# Nanobody variants against a DUF4351 domain-containing protein

The target was a DUF4351 domain-containing protein from a Gemmatimonadota bacterium.

Target sequence: MWERVSEIRDQVHRDGVRKGREQGLEQGRAQGRRAEGRALVGRLATRKFGAETAEQLSRVLEDIADPERLAEVADAIIDCDSDAELFARVEG

Starting nanobody, numbered sequentially along the chain: QVQLQESGGGLVQPGGSLRLSCTASESSFIILIWGWYRQISGKERELVARIFIRFEYPDYSDSVKGRFTITRDNTKNTVYLQMNSLKRGDTAVYYCNARVRVGSSYEDIWGQGTQVTVSS

Modelled complex:
Amino acid sequence: MWERVSEIRDQVHRDGVRKGREQGLEQGRAQGRRAEGRALVGRLATRKFGAETAEQLSRVLEDIADPERLAEVADAIIDCDSDAELFARVEG
Amino acid sequence: QVQLQESGGGLVQPGGSLRLSCTASESSFIILIWGWYRQISGKERELVARIFIRFEYPDYSDSVKGRFTITRDNTKNTVYLQMNSLKRGDTAVYYCNARVRVGSSYEDIWGQGTQVTVSS
């Protein structure tokens, strides 16, 4: 009984360390995916509308964490014919 | 709750100028788009000018480009519409509009409107 309590304590500690490490790795992967998405969107905006428009867009890209939202911005870059239309789609 | 207070409308001769002001009440919201629409009698409300705040980008309808200028005074929480070279066709009720973010939600807030009349 009492030896079992010590074993349970050790197992709980090891599980806590493992879960903390897994959470840190997942947070790092999510941050990397967002950074890659923002970089791709920035490159698309630069190629279609130029560096000034891409810089203006980047001010809001840092706040976009959702990969689906970043994909919508990429679609807007492809679809829109002007900076104003793009900014309305992104802020709309 | 956000409220927009407009001022500066009135009667002016063709070729004259007016400046409209719109002040937002104190709030914990973020204004994303701030600008002016107008409703000419018998027509649908139409865009006049707006600022995409985070992009620092003013956007004008074709009918007012070169004549109207939208500016913002962040210290007074106010947006202005300077209207020069006014024409009879600019006669309308002008509405201030703000698209705001409250938490994860978006809302459009409208002012009460101010009459601009261009007549000799």

However plausible, the structures and binding effects described here were computed, not measured.

## 1. F52V + R54D + F55L

In the binder's CDR2, Phe52 rested on target Phe87 and Ala88, while Arg54 touched target Val60 and formed a salt bridge with Glu91. Binder Phe55 lay against target Gln56, Leu57, Val60, Phe87, Val90 and Glu91.

In silico, these edits sharply lowered affinity, leaving no reliable complex. Losing aromatic surface and placing an acid near target Glu91 may both have hurt.

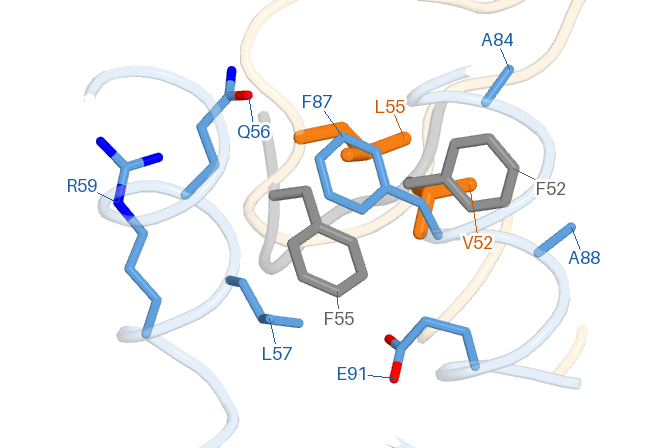
F55L and F52V on the earlier pose near target Gln56, Phe87 and Ala88, with old side chains gray, new ones orange and target residues blue. The close-ups each come from a single predicted structure, whose polar contacts are dashed; only those that persist from model to model count as bonds in the text.

## 2. R50Y + D59S + R99Y

Binder Arg50 and Asp59, in CDR2, grazed target Ala88 and Ala84, respectively. In CDR3, Arg99 hydrogen-bonded to the backbone of target Gly92.

The predicted verdict was strongly destabilizing for binding, with no trustworthy placement. Removing two arginines may have weakened attraction to this acidic surface, though no edit was isolated.

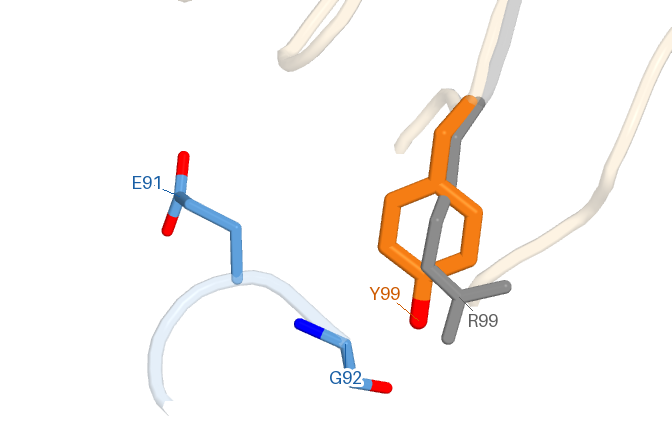
R99Y overlaid on the earlier pose, beside target Glu91 and Gly92.

## 3. Y106K

Tyr106, in the binder's CDR3, had no lasting contact with the target.

The Y106K variant probably bound better, according to the prediction, and became the working design. Lys106 hydrogen-bonded to the backbone of target Glu91 and Gly92. A long, positively charged side chain likely suited the exposed oxygens at the end of the target chain.

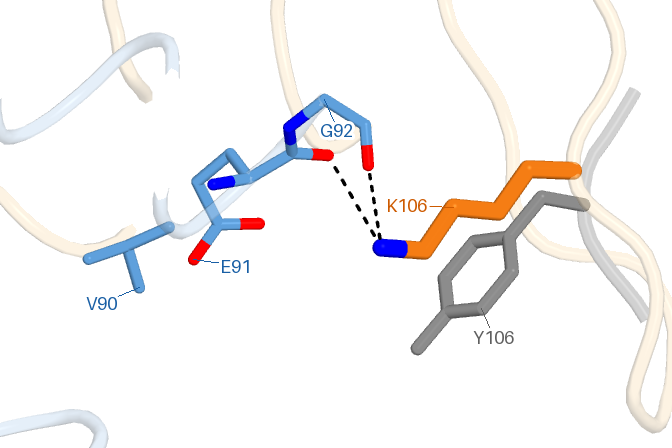
Y106K beside target Val90, Glu91 and Gly92.

## 4. R54M + F55W + E56A

Binder Arg54 touched target Val60 and paired with Asp63 and Glu91. Binder Phe55 covered the patch around target Val60 and Phe87, with a backbone hydrogen bond to Arg59. Binder Glu56 formed a salt bridge with that same arginine.

In silico, affinity fell steeply, and no dependable pose emerged. The edits removed the charges behind these salt bridges, and tryptophan may also have been too bulky.

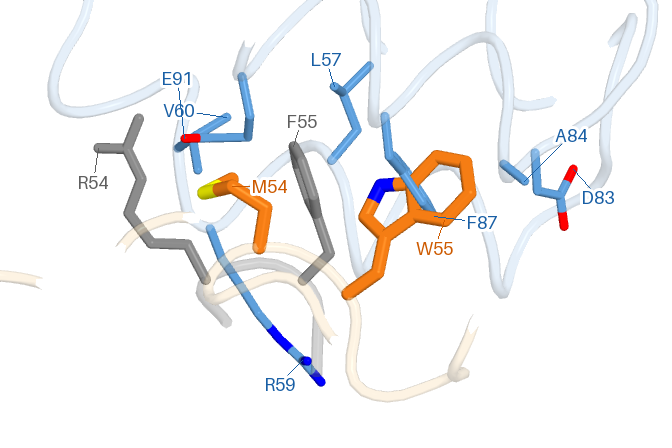
F55W and R54M overlaid on the earlier pose, near target Val60, Phe87 and Glu91.

## 5. E56G

This edit removed the side chain of binder Glu56, the salt-bridge partner of target Arg59.

The computed verdict was strongly destabilizing for binding, and the nanobody could not be placed with confidence. In this version of CDR2, the charge pair may have held the loop in position, a job glycine could not do.

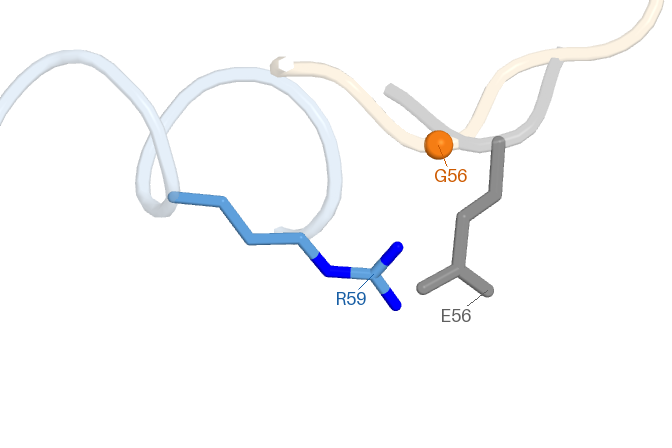
E56G beside target Arg59.

## 6. F52M + R54L + E56D

Binder Phe52 sat on target Phe87 and Ala88. Binder Arg54 reached target Val60, Asp63 and Glu91, and binder Glu56 paired with target Arg59.

The variant was predicted to bind far worse and had no credible pose. Aspartate kept the charge but shortened its reach, while the other edits removed a ring and a positive charge. Any of these could have mattered.

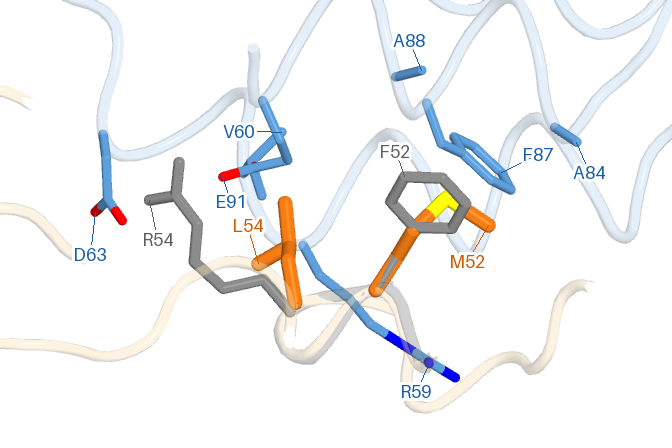
R54L and F52M overlaid on the earlier pose, near target Asp63, Phe87 and Glu91.

## 7. L32V + I33T + F52Y

Leu32 and Ile33, in the binder's CDR1, leaned on target Glu91. Binder Phe52 contacted target Phe87 and Ala88.

In silico, the edits greatly reduced affinity, and the binding position became uncertain. The smaller CDR1 side chains may have lost their packing, or tyrosine's hydroxyl may have fitted poorly against a nonpolar patch.

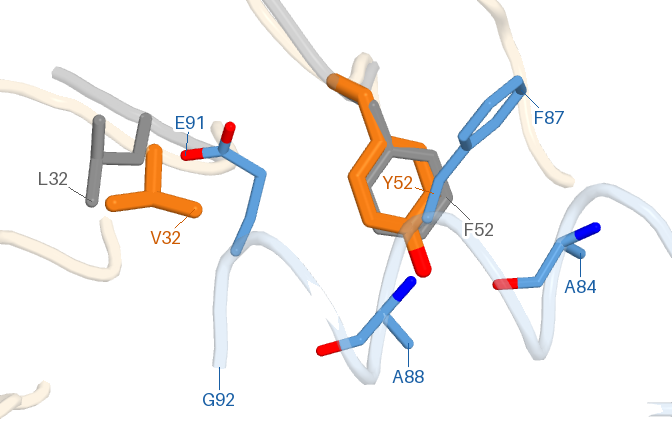
F52Y and L32V overlaid on the earlier pose, near target Phe87, Ala88 and Glu91.

## 8. F55A + P58L + V102I

Binder Phe55 touched target Gln56, Leu57, Val60, Phe87, Val90 and Glu91, and its backbone bonded to Arg59. Binder Pro58 (CDR2) and Val102 (CDR3) made no persistent target contact.

The predicted verdict was stabilizing for binding, and this variant became the working design. Ala55 kept target Gln56, Phe87 and the backbone bond, while binder Leu58 and Ile102 remained unengaged.

Binder Arg54 traded target Glu91 for a salt bridge with Glu62, and gained packing and a hydrogen bond to the backbone of target Arg59. Binder Glu56 lost its salt bridge, and Leu32 left target Glu91. Removing the ring or the proline may have let CDR2 settle differently, but no edit could be credited alone.

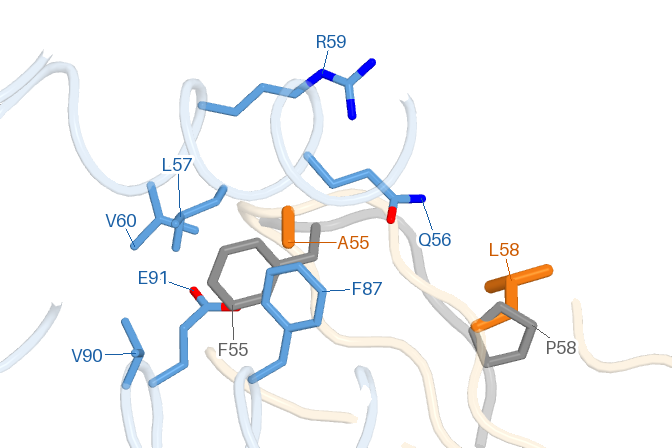
F55A and P58L near target Gln56, Arg59, Val60 and Phe87.

## 9. Y57A

Tyr57, in the binder's CDR2, lay across target Gln56, Asp83, Ala84 and Phe87 and hydrogen-bonded to the Ala84 backbone.

The Y57A variant was predicted to bind about equally, and the working design stayed unchanged. Ala57 touched only target Phe87, and binder Arg54 lost its bonds to target Glu62 and the Arg59 backbone. Binder Asp59 gained packing on target Ala84, and Lys106 regained a bond to the target's Glu91 backbone, perhaps offsetting those losses.

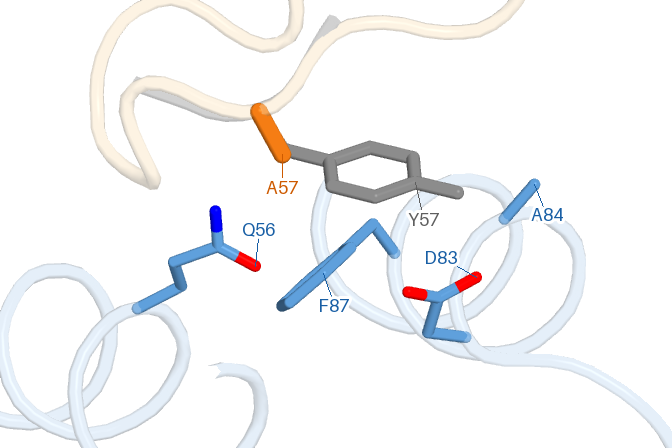
Y57A near target Gln56, Asp83, Ala84 and Phe87.

## 10. R50F

Binder Arg50 only brushed target Ala84 and Ala88.

In silico, R50F cut affinity severely and gave no convincing complex. Such faint contacts did not explain the loss. The arginine may have supported the loop's shape or supplied useful charge.

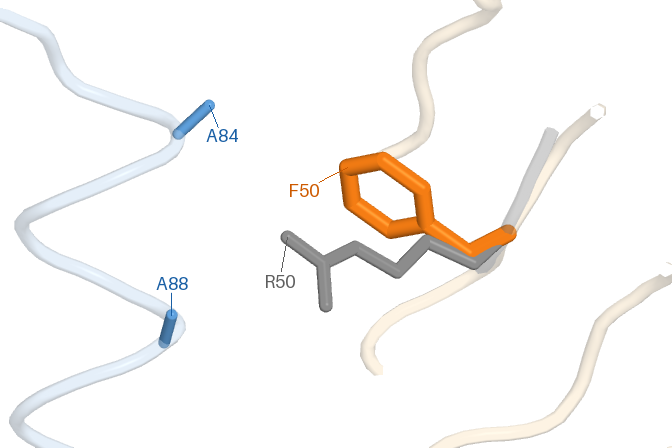
R50F beside target Ala84 and Ala88.

## 11. F52Y + R54P + Y57F

Binder Phe52 and Tyr57 shared target Phe87, with Phe52 also on Ala88 and Tyr57 on Gln56, Asp83 and Ala84. Binder Arg54 engaged target Arg59, Val60, Glu62 and Asp63.

The computed verdict was heavily destabilizing for binding, and the nanobody moved to a different pose. Tyr52 met target Leu40, Leu44, Ala74 and Ile78 and hydrogen-bonded to Asp75. Pro54 touched target Leu44 and Ile78, with a backbone bond to Arg47, and Phe57 lay on target Glu36 and Leu40. Proline could not replace arginine's salt bridges, which may have helped release the original site.

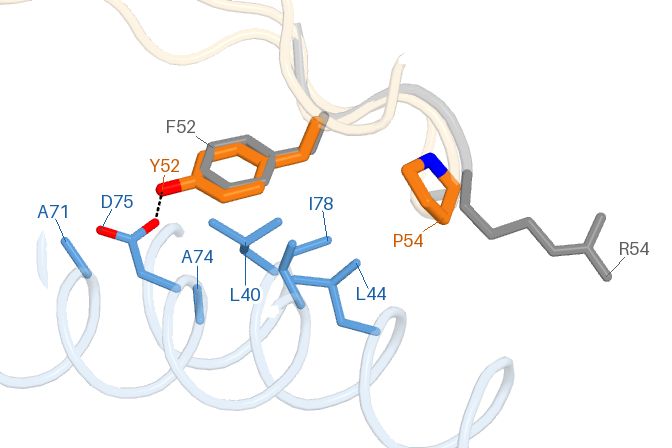
F52Y and R54P near target Leu40, Leu44, Asp75 and Ile78, with the earlier binder overlaid on the variant's pose.

## 12. F52L + E56K + R99H

Binder Phe52 contacted target Phe87 and Ala88. Binder Glu56 rested on target Arg59 and made a backbone hydrogen bond to Gln56, while binder Arg99 touched target Gly92.

Modelling suggested much worse binding, without a settled pose. Lys56 may have been repelled by target Arg59, although losing the ring at 52 or the arginine at 99 could also have been responsible.

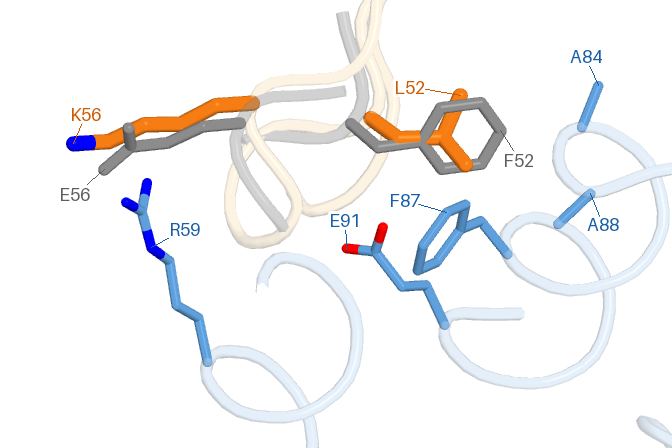
F52L and E56K near target Arg59, Phe87 and Ala88.

## 13. F52Q + R54F + R99K

Binder Phe52 sat against target Phe87 and Ala88, Arg54 spanned target Arg59, Val60, Glu62 and Asp63, and Arg99 met target Gly92.

In silico, affinity dropped substantially, and no reliable arrangement was found. The edits put a polar group on a nonpolar patch and an uncharged ring beside acids, both plausible mismatches.

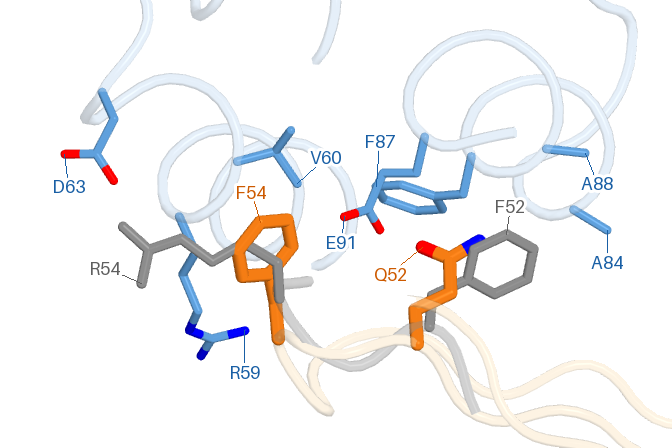
R54F and F52Q overlaid on the earlier pose, near target Val60, Asp63 and Phe87.

## 14. A55K

Binder Ala55 nestled against target Gln56 and Phe87, its backbone hydrogen-bonded to Arg59.

The predicted verdict was strongly destabilizing for binding, with the pose unresolved. Lysine likely brought too much length, and an unwelcome charge, to a partly nonpolar spot near target Arg59.

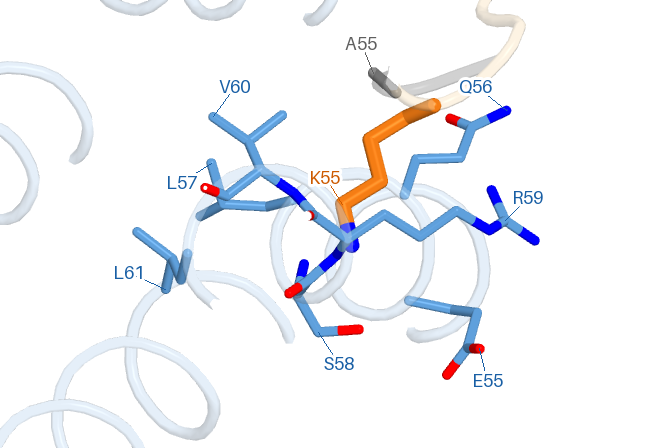
A55K overlaid on the earlier pose, near target Gln56, Arg59 and Val60.

## 15. F29Y + E56G + Y57F

Phe29, in the binder's CDR1, had no consistent target contact. Binder Glu56 touched target Arg59 and made a backbone bond to Gln56. Binder Tyr57 covered target Gln56, Asp83, Ala84 and Phe87, hydrogen-bonding to the Ala84 backbone.

The variant was predicted to bind better and became the working design. Tyr29 stayed unengaged, Gly56 only skimmed target Gln56 and Arg59, and Phe57 kept the packing without the hydrogen bond. These contacts did not explain the gain. Unlike in variant 5, Glu56 had no salt bridge left to lose, which may have made glycine acceptable.

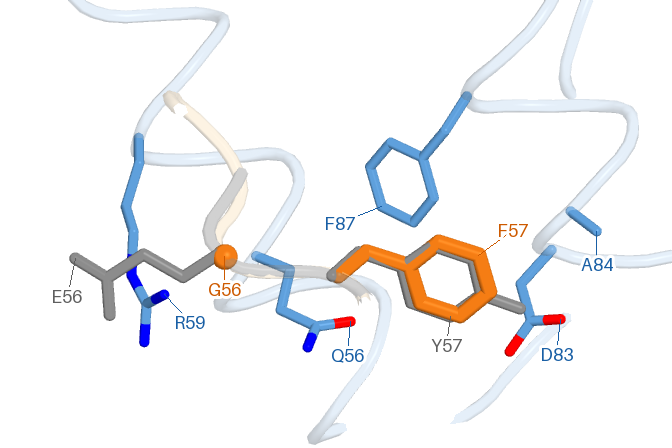
Y57F and E56G near target Gln56, Arg59, Ala84 and Phe87.

## 16. F52I

Binder Phe52 now touched target Glu91 as well as Phe87 and Ala88.

In silico, F52I greatly lowered affinity. Ile52 kept target Phe87 and Glu91 but missed Ala88. Binder Arg54 lost target Arg59 and Glu62, although Lys106 gained a bond to the target's Glu91 backbone. The flat ring probably filled the patch, and positioned the loop, better than a branched side chain could.

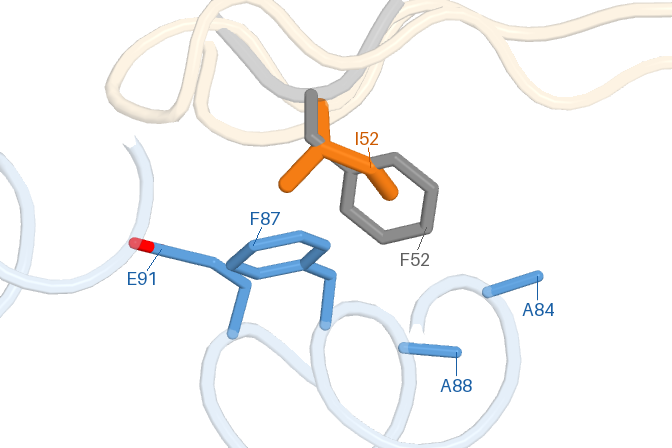
F52I near target Phe87, Ala88 and Glu91.

## 17. A55L + F57L + K106Q

Binder Ala55 and Phe57 both contacted target Gln56 and Phe87. Ala55 also made a backbone bond to target Arg59, and Phe57 reached target Asp83 and Ala84. Binder Lys106 bonded to the backbone of target Gly92.

The computed verdict was severely destabilizing for binding, and no believable pose remained. Crowding at 55 or the lost charge at 106 seemed likelier causes than the lost ring at 57, where alanine had been tolerated earlier.

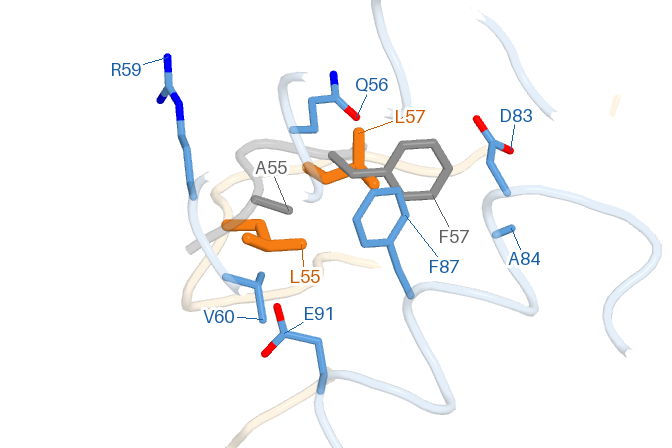
A55L and F57L near target Gln56, Ala84 and Phe87.

## 18. I30S + A55F + F57Y

Ile30, in the binder's CDR1, had no stable target contact. Binder Ala55 touched target Gln56 and Phe87, with a backbone bond to Arg59, while Phe57 lay on target Gln56, Asp83, Ala84 and Phe87.

The variant was predicted to bind far worse. Ser30 stayed unengaged, Phe55 recovered its broad packing, and Tyr57 lost target Gln56. Binder Ile33, Arg54 and Lys106 picked up target Glu91, while Phe52 lost it and Arg54 left target Arg59. The ring at 55 may have pushed CDR2 back toward its earlier, less favorable arrangement, though that edit was not tested alone.

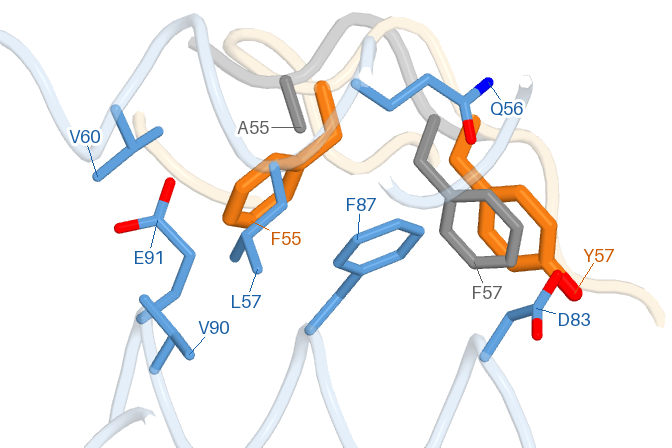
A55F and F57Y near target Gln56, Val60, Phe87 and Glu91.

## Final design and target preferences

Variant 15 was the best overall, carrying F29Y + F55A + E56G + Y57F + P58L + V102I + Y106K. It was predicted to bind far better than the starting nanobody, with moderate confidence in the modelled interface.

Final sequence: QVQLQESGGGLVQPGGSLRLSCTASESSYIILIWGWYRQISGKERELVARIFIRAGFLDYSDSVKGRFTITRDNTKNTVYLQMNSLKRGDTAVYYCNARVRIGSSKEDIWGQGTQVTVSS

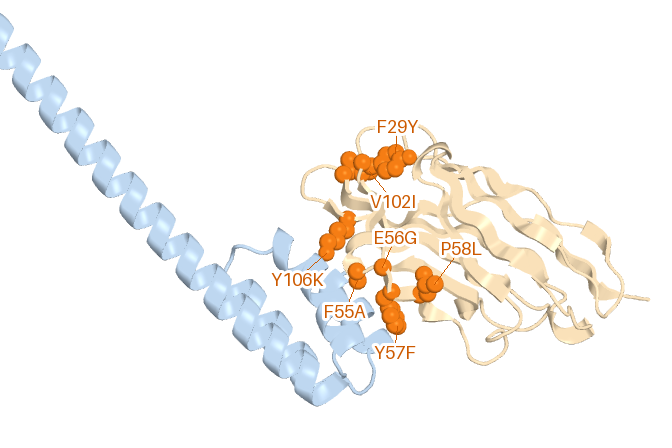
The final complex, with the target pale blue, the binder pale orange and side chains that differ from the start as orange spheres.

The predictions favored an interface led by CDR2, with phenylalanine at binder position 52 on target Phe87, Ala88 and Glu91. They favored arginine at 54, lying along target Arg59 and Val60 and pairing with Glu62 and Asp63, although it was only ever replaced alongside other edits. Small residues suited 55 and 56, with glycine at 56 accepted only in a design that had already lost the salt bridge there. Phenylalanine at 57 covered target Gln56, Asp83, Ala84 and Phe87, but a ring there appeared dispensable. In CDR3, Lys106 and Arg99 met target Gly92, and the lysine was the only edit to improve predicted binding on its own.

The predictions argued against replacing binder Phe52 or Arg54, against long or bulky side chains at 55 once the loop had resettled, and against an aromatic in place of Arg50, despite how little that residue touched the target.